# Reading a Nanobody Interface on a DUF4907 Protein, One Mutant at a Time

One phenylalanine on the target gathers much of this interface around itself. The target is a DUF4907 domain-containing protein from Chitinophagaceae, and the binder is a nanobody. Every structure and binding outcome here is computed, not measured in a laboratory.

Target sequence: MIFAVTQYYKHSNNNIVLNTRLTKSGWGYDIYVKGKLFITQDNIPSIIGNKAFKTEEDAKKIGNLMVLKMKQNQIPNITEQELDSCNITR

Starting nanobody: DVQLVESGGGSVQAGGSLRLSCAASGRSVDDYTIAWFRQAPGKEREFVVAIAPELGLTSYADSVKGRFTISVDNAKDTVYLQMNSLKPEDTAVYYCAASGLLSIKEEEFDYWGLGTQVTVSS

Predicted complex (target, then binder):
């Protein structure tokens, strides 16, 4: 059953969790795998100046892109071109 | 804390192969992202390849894709870098490094080996 398999996978194998969080300087996110923290991103990746994301939406876009890359068996890295493609406000 | 010791460096003709080893002690390699960085004379240190053994994730610099392969032997807490089809531009000191986070960015790596020299002659 597709539904039963999906529910089992979500409960027993919720391997990658993205949590956005608000800091004093703006938005960031954390990525956990099996409850262990693997990525903490306080600032927009790949730009100079330690600038936080201005919106939760922008943080989610880039966090989700990192999760997608992890699901593709890659250690996630975000390029400036990818920031531009996602229309990330700097 | 984890301690890292590189070995396997040496001299080889272009087109040859070498295998580097990075032996970890103090903590399991499963606790870390393990990466190889390299620094050629007069150049900035650059990312080569990384593996997150617990997650089975890898990342390769474009310049080494298809030629280099990273692997891990968990029983020996050792990460290997198989380098094939070596070119003179691969000449560098190769450093093994470890990070508690998933990253390929040099500044996120807290633990470093002393490096092993690889020389590829024409």
């Amino acid at each position: 059953m597709i539904f039963a398999v999906t529910q089992y996978y979500k409960h027993s194998n919720n391997n990658i969790v993205l949590n956005t969080r608000l800091t004093k300087s703006g938005w960031g996110y954390d990525i956990y795998v099996k409850g262990k923290l693997f990525i903490t991103q306080d600032n927009i990746p790949s730009i100079i100046g330690n600038k936080a994301f201005k919106t939760e939406e922008d943080a989610k876009k880039i966090g989700n892109l990192m999760v997608l890359k992890m699901k593709q068996n890659q250690i996630p890295n975000i390029t400036e071109q990818e920031l531009d493609s996602c229309n990330i406000t700097r | 804390d984890v301690q890292l010791v590189e070995s396997g460096g040496g001299s080889v003709q272009a087109g040859g192969s070498l295998r580097l080893s990075c032996a970890a002690s103090g903590r399991s390699v499963d606790d870390y992202t393990i990466a190889w960085f390299r620094q050629a004379p007069g150049k900035e240190r650059e990312f080569v390849v990384a593996i997150a053994p617990e997650l089975g994730l890898t990342s390769y610099a474009d310049s080494v894709k298809g030629r280099f392969t990273i692997s891990v032997d968990n029983a020996k807490d050792t990460v290997y870098l198989q380098m094939n089809s070596l070119k003179p531009e691969d000449t560098a000191v190769y450093y093994c490094a470890a990070s508690g986070l998933l990253s390929i960015k040099e500044e996120e790596f807290d633990y470093w080996g002393l490096g092993t020299q690889v020389t590829v002659s024409s």

Residues are numbered sequentially along each chain shown, not by an antibody scheme.

The phenylalanine is the target's F38, on a strand with V33, K36, L37, I39 and T40. In the starting model, the binder's L55, L101 and L102 all pack against it, and L102 also pairs with it backbone to backbone. Next door, the target's K36 forms salt bridges with the binder's D31 and E54. Across the site, L57, S59 and I104 meet a target loop running from N73 to N77, L57 also reaches the helix residue M70, and T58 bonds to the loop through its backbone.

Each mutant below is compared with the reference, meaning the best design so far.

## 1. E54D and K105F

E54, in CDR2, holds a salt bridge to the target's K36. K105, in CDR3, only grazes P45, S46 and N77. What does replacing them with aspartate and phenylalanine do to the predicted strength of the complex?

Result: It weakens it greatly, and the reference stays. The model finds no reliable placement for the mutant, so there are no new contacts to read. Aspartate keeps the negative charge but is shorter, which may suit K36 less well; the pair cannot show which replacement matters.

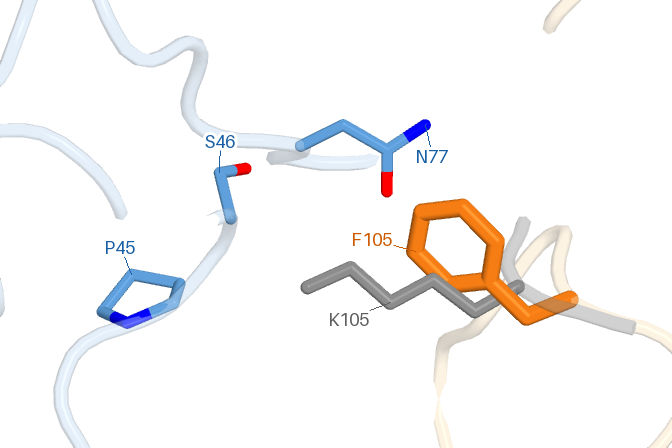
K105F with the target's P45, S46 and N77; the old side chain is gray, the new one orange and the target's residues blue. Each close-up shows one of several predicted models, with close polar atoms joined by dashes; the description keeps to bonds found in a majority of the models.

## 2. S59Y and L102Y

S59 packs on the target's I75. L102 is busier: it pairs with F38 through its backbone and packs on F38, I39, M70, I75 and P76. Does the mutant with tyrosine at both positions bind the target less well than the reference, by prediction?

Result: Yes, far less well, so neither replacement is kept. No trustworthy pose emerges. Tyrosine is bulkier than either old residue and brings a polar hydroxyl, so a poor fit among these largely greasy neighbors is a plausible reason, at one position or both.

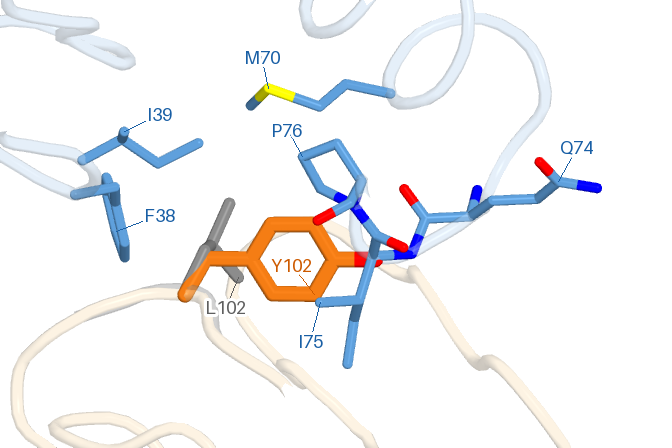
L102Y laid onto the reference's pose, with the target's F38, I39, M70, Q74, I75 and P76.

## 3. L55N and G100I

L55 packs on V33 and F38 of the target, while G100 sits at the edge of L37. True or false: compared with the reference, L55N with G100I changes predicted binding very little.

Result: False; predicted binding deteriorates sharply, and the reference is unchanged. The model cannot seat this mutant with confidence. Asparagine is polar where leucine met two hydrophobic residues, which probably hurts, though G100I may contribute.

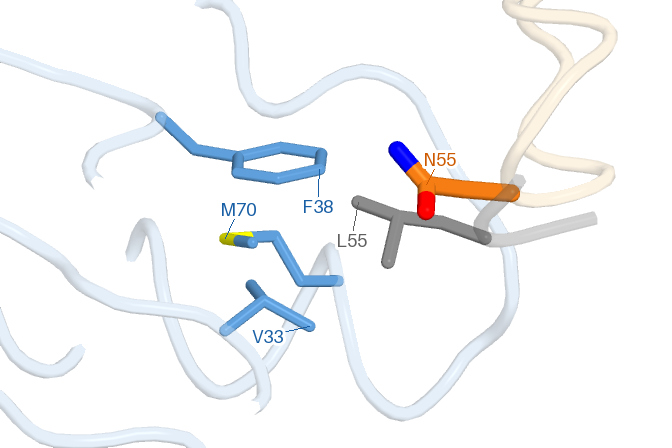
L55N with the target's V33, F38 and M70.

## 4. L57R

L57 packs on the target's M70, N73, Q74 and I75, linking helix and loop. Here arginine replaces it, with nothing else altered. Could L57R cost the binder some of its predicted grip on the target?

Result: Yes, the grip is predicted to loosen drastically, and L57 remains. The mutant has no dependable pose. As this is a single replacement, the loss belongs to it: a long, charged side chain likely sits badly where leucine packed on M70 and I75.

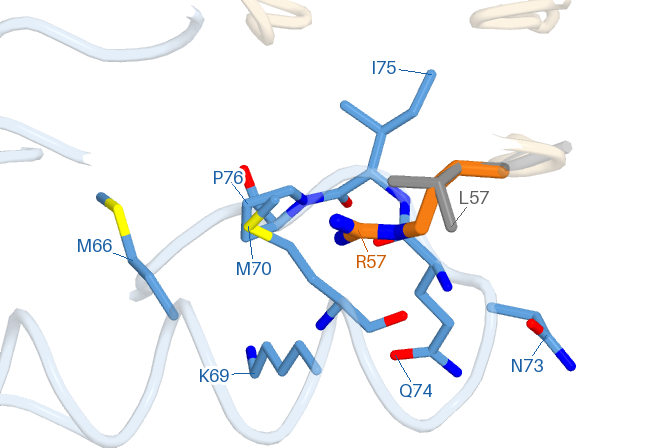
L57R laid onto the reference's pose, with the target's M66, K69, M70, N73, Q74, I75 and P76.

## 5. L57Y and T58L

The same L57 now becomes tyrosine, and its neighbor T58 becomes leucine. T58 bonds to N73 and I75 of the target through its backbone, not its side chain. What do the two replacements do to the predicted strength of the complex?

Result: They weaken it severely; the reference carries on. Again the predicted placement is too uncertain to yield contacts. Tyrosine's bulky ring may not fit where leucine did, but T58L changes at the same time, so the blame stays shared.

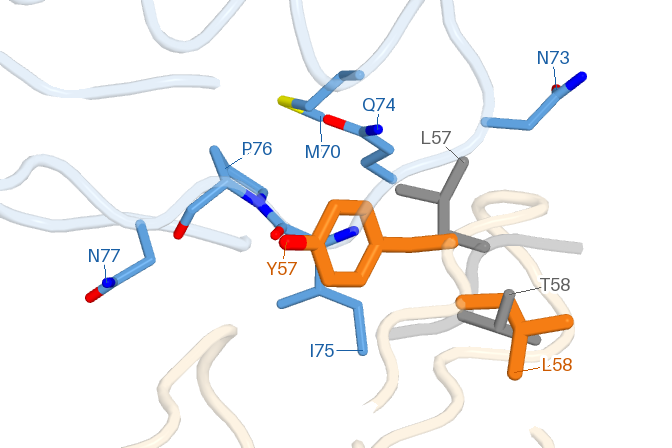
L57Y and T58L laid onto the reference's pose, with the target's M70, N73, Q74, I75, P76 and N77.

## 6. L101V and S103Y

L101 packs on the target's F38, and S103 lightly brushes I75. Valine is a smaller hydrophobic residue than leucine; tyrosine is far larger than serine. Is the mutant predicted to bind the target less well than the reference?

Result: Yes, much less well, and both old residues stay. No settled pose is available. Valine remains greasy, so lost hydrophobic character is not the issue at 101; crowding by the new tyrosine is one possibility, but the pair doesn't isolate it.

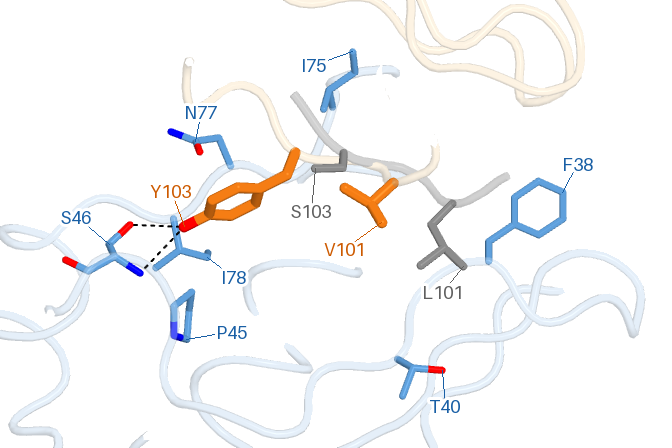
S103Y and L101V with the target's F38, T40, P45, S46, I75, N77 and I78.

## 7. L101I and S103W

The same two positions change again: L101, against F38, becomes isoleucine, and S103, beside I75, becomes tryptophan. True or false: this mutant's predicted binding differs very little from the reference's.

Result: False; it is predicted to be far worse, so the reference holds. The complex is not modeled with confidence. Isoleucine matches leucine in size and greasiness, so the much bulkier tryptophan is a reasonable suspect, though not a proven one.

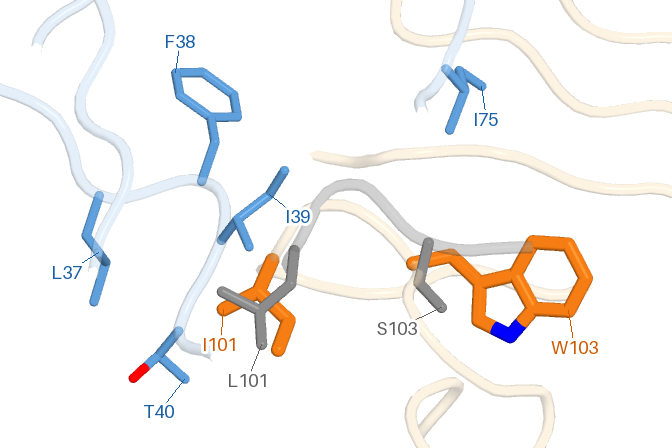
S103W and L101I laid onto the reference's pose, with the target's L37, F38, I39, T40 and I75.

## 8. S59L

S59 packs on I75 of the target's loop. Leucine now takes its place, alone. Could S59L cost the binder some of its predicted grip?

Result: Yes, the predicted grip loosens greatly, and serine is kept. The mutant lacks a convincing pose. This time the effect can be assigned to position 59: leucine is larger and cannot hydrogen-bond through its side chain, and either difference might count against it.

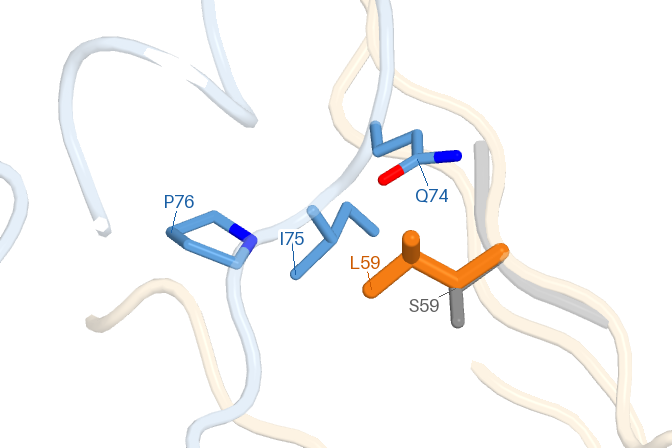
S59L laid onto the reference's pose, with the target's Q74, I75 and P76.

## 9. F109Y

F109 lies in CDR3 but makes no lasting contact with the target. Tyrosine keeps the aromatic ring and adds a hydroxyl. What does F109Y do to the predicted strength of the complex?

Result: It strengthens it greatly, and F109Y joins the reference. Y109 still has no steady target contact. Meanwhile L57, S59 and I104 all lose their packing on I75. The contacts therefore do not explain the gain; an effect within the binder itself is possible, but unproven.

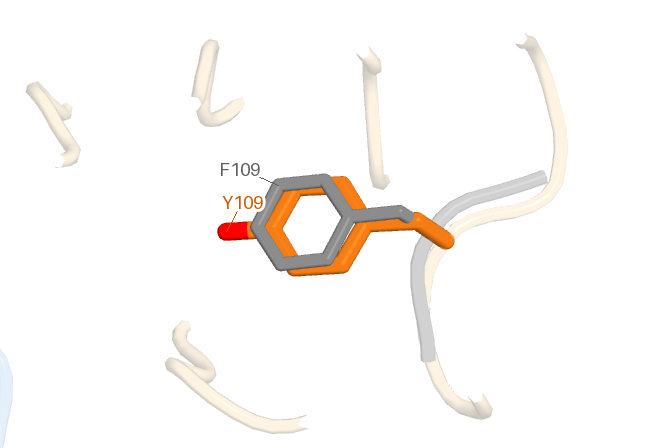
F109Y, with no target residue close enough to be drawn.

## 10. L55I

L55 still packs on the target's V33 and F38. Isoleucine has the same atoms in a differently branched side chain. Does the L55I mutant bind the target less well than the reference, by prediction?

Result: Yes, far less well, and L55 stays. The model gives no firm pose. Since isoleucine is just as greasy, polarity cannot be the reason here; this position may be sensitive to side-chain shape.

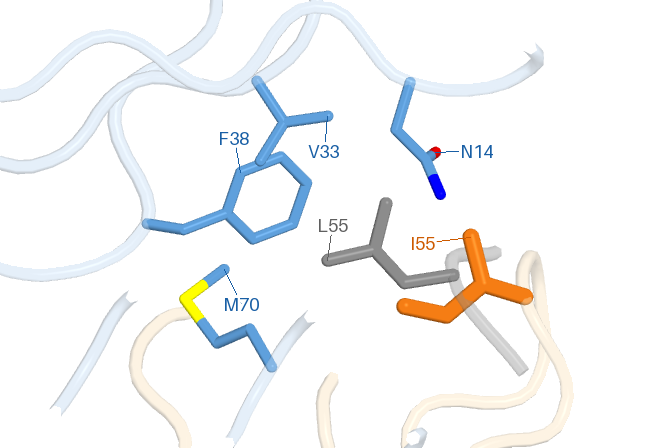
L55I laid onto the reference's pose, with the target's N14, V33, F38 and M70.

## 11. L57F and T58I

In the current reference, L57 packs on M70, N73 and Q74, while T58 keeps its backbone bonds to N73 and I75. Phenylalanine and isoleucine replace them. True or false: predicted binding to the target changes very little.

Result: False; it deteriorates heavily, and neither replacement is carried forward. The pose is unreliable. Phenylalanine is greasy, so if position 57 is responsible, a hydrophobic side chain alone is not enough; the bulk of the ring may be the difficulty.

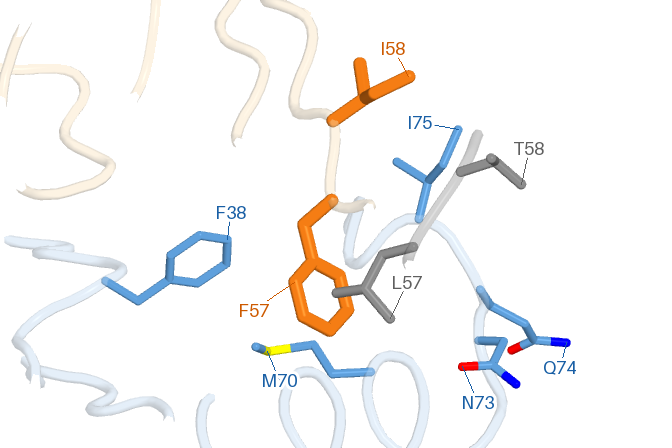
L57F and T58I with the target's F38, M70, N73, Q74 and I75.

## 12. A52R and G56A

A52 just reaches I75, and G56 just reaches N73. Arginine adds length and positive charge at 52; alanine adds one methyl group at 56. Could this pair cost the binder some of its predicted grip on the target?

Result: No, the grip is predicted to tighten, and both replacements enter the reference. R52 now packs on F38, and so does E54, while A56 still only skims N73. The added contact with F38 may help. R52 also lies near K36, a like charge that should not, in itself, be favorable.

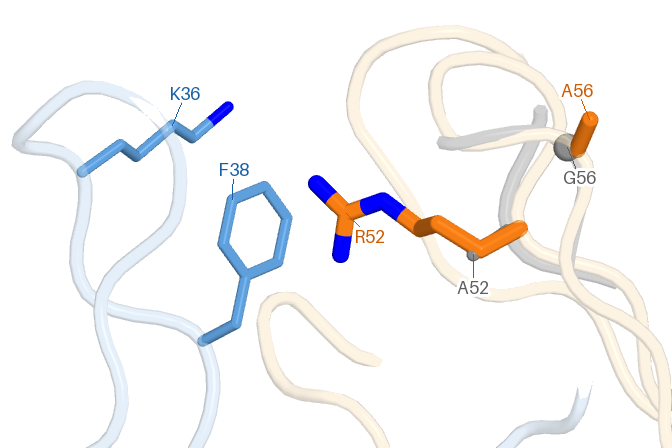
A52R and G56A with the target's K36 and F38.

## 13. A50V and L102F

A50 lies at the fringe of I75. L102 pairs with F38 by its backbone and packs on F38, I39, M70 and I75. What do valine at 50 and phenylalanine at 102 do to the predicted strength of the complex?

Result: They weaken it greatly, so the reference is unaltered. No secure placement survives. Phenylalanine is hydrophobic like leucine, which points to size or shape rather than polarity if L102F is at fault; A50V leaves that open.

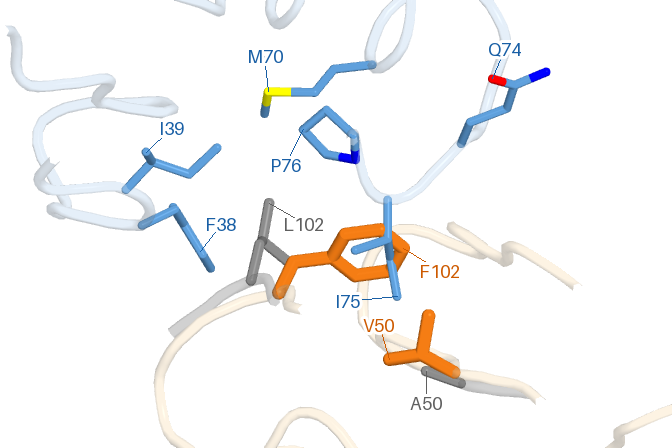
L102F and A50V laid onto the reference's pose, with the target's F38, I39, M70, Q74, I75 and P76.

## 14. R52G and S103T

R52 packs on the target's F38 and sits near K36. S103 makes slight contact with I75. Glycine and threonine replace them. Is this mutant predicted to bind less well than the reference?

Result: Yes, far less well, and R52 and S103 remain. The model loses a confident pose. Glycine has no side chain to offer F38, which probably hurts. Yet earlier references were placed with small A52, so this may not be the whole story.

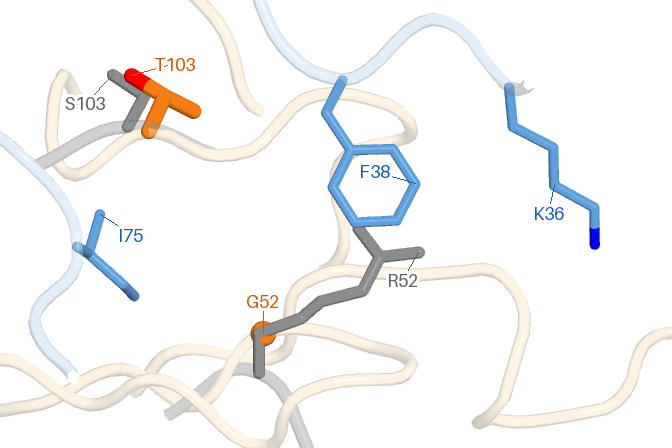
R52G and S103T with the target's K36, F38 and I75.

## 15. S59N and G100M

S59 now only skirts I75, and G100 has no steady target contact. Asparagine and methionine replace them. True or false: compared with the reference, predicted binding changes very little.

Result: False; it improves, and both replacements are kept. N59's side chain hydrogen-bonds to the backbone of I75, a likely benefit. M100 gains no steady target contact, but L57 packs on I75 again and L101 adds L37. G100M's own share is unknown.

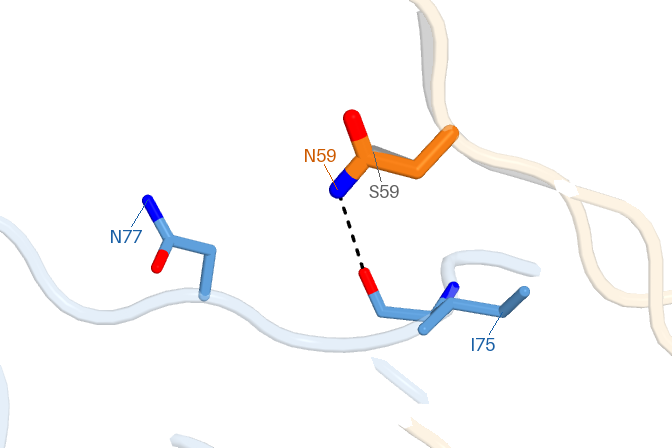
S59N with the target's I75 and N77.

## 16. N59S and L101G

N59 hydrogen-bonds to the backbone of I75, and L101 packs on L37 and F38. Serine and glycine replace them. Could the pair cost the binder some of its predicted grip?

Result: Yes, the grip is predicted to loosen, though a pose remains, and the reference stands. S59 still bonds to I75's backbone, and I104 gains packing there. But G101 has no steady contact, and L102 loses its backbone bond to F38 and its packing on it. Losing leucine's greasy side chain at 101 is the likelier cause.

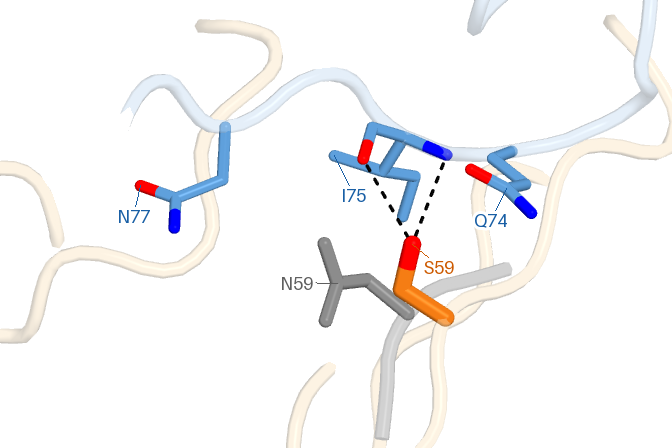
N59S with the target's Q74, I75 and N77.

## The design that remains

The overall best is the reference after mutant 15, carrying A52R, G56A, S59N, G100M and F109Y. It is predicted to bind far better than the starting design.

Final nanobody: DVQLVESGGGSVQAGGSLRLSCAASGRSVDDYTIAWFRQAPGKEREFVVAIRPELALTNYADSVKGRFTISVDNAKDTVYLQMNSLKPEDTAVYYCAASMLLSIKEEEYDYWGLGTQVTVSS

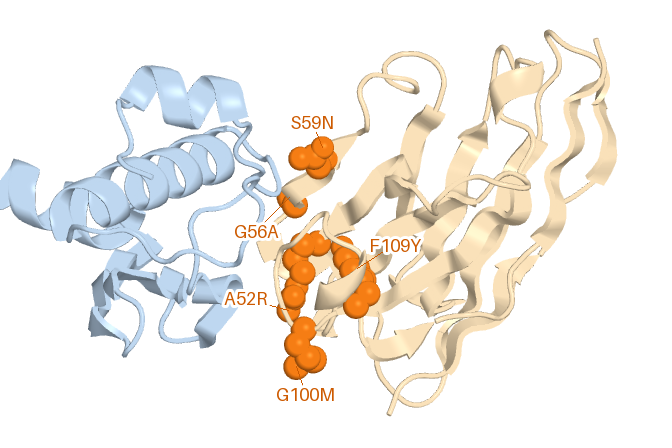
The whole final complex, target pale blue and binder pale orange, with side chains that differ from the start as orange spheres.

## What this target wants from a binder

The predictions favor a greasy center around the target's F38, flanked by charge and hydrogen bonds. Leucine is the best choice seen at 55, 57, 101 and 102. At 55, even isoleucine alone fails; at 57, arginine alone fails, and aromatic rings fail in company. At 102, both aromatic replacements fail, always alongside another change. At 101, valine, isoleucine and glycine all accompany losses, also in pairs.

Near K36, a negative side chain makes sense, and E54 supplies it; shortening it to aspartate coincides with a collapse. Arginine at 52 seems useful for its packing on F38, despite its like charge.

Along the loop, keep T58's backbone bonds to N73 and I75, and place a modest polar side chain at 59. Asparagine appears in the best design, while leucine alone is strongly disfavored. Serine is best left at 103, where every replacement arrived with a loss.

Finally, F109Y is a reminder that a residue away from the target can matter greatly in prediction, even when the contacts cannot say why.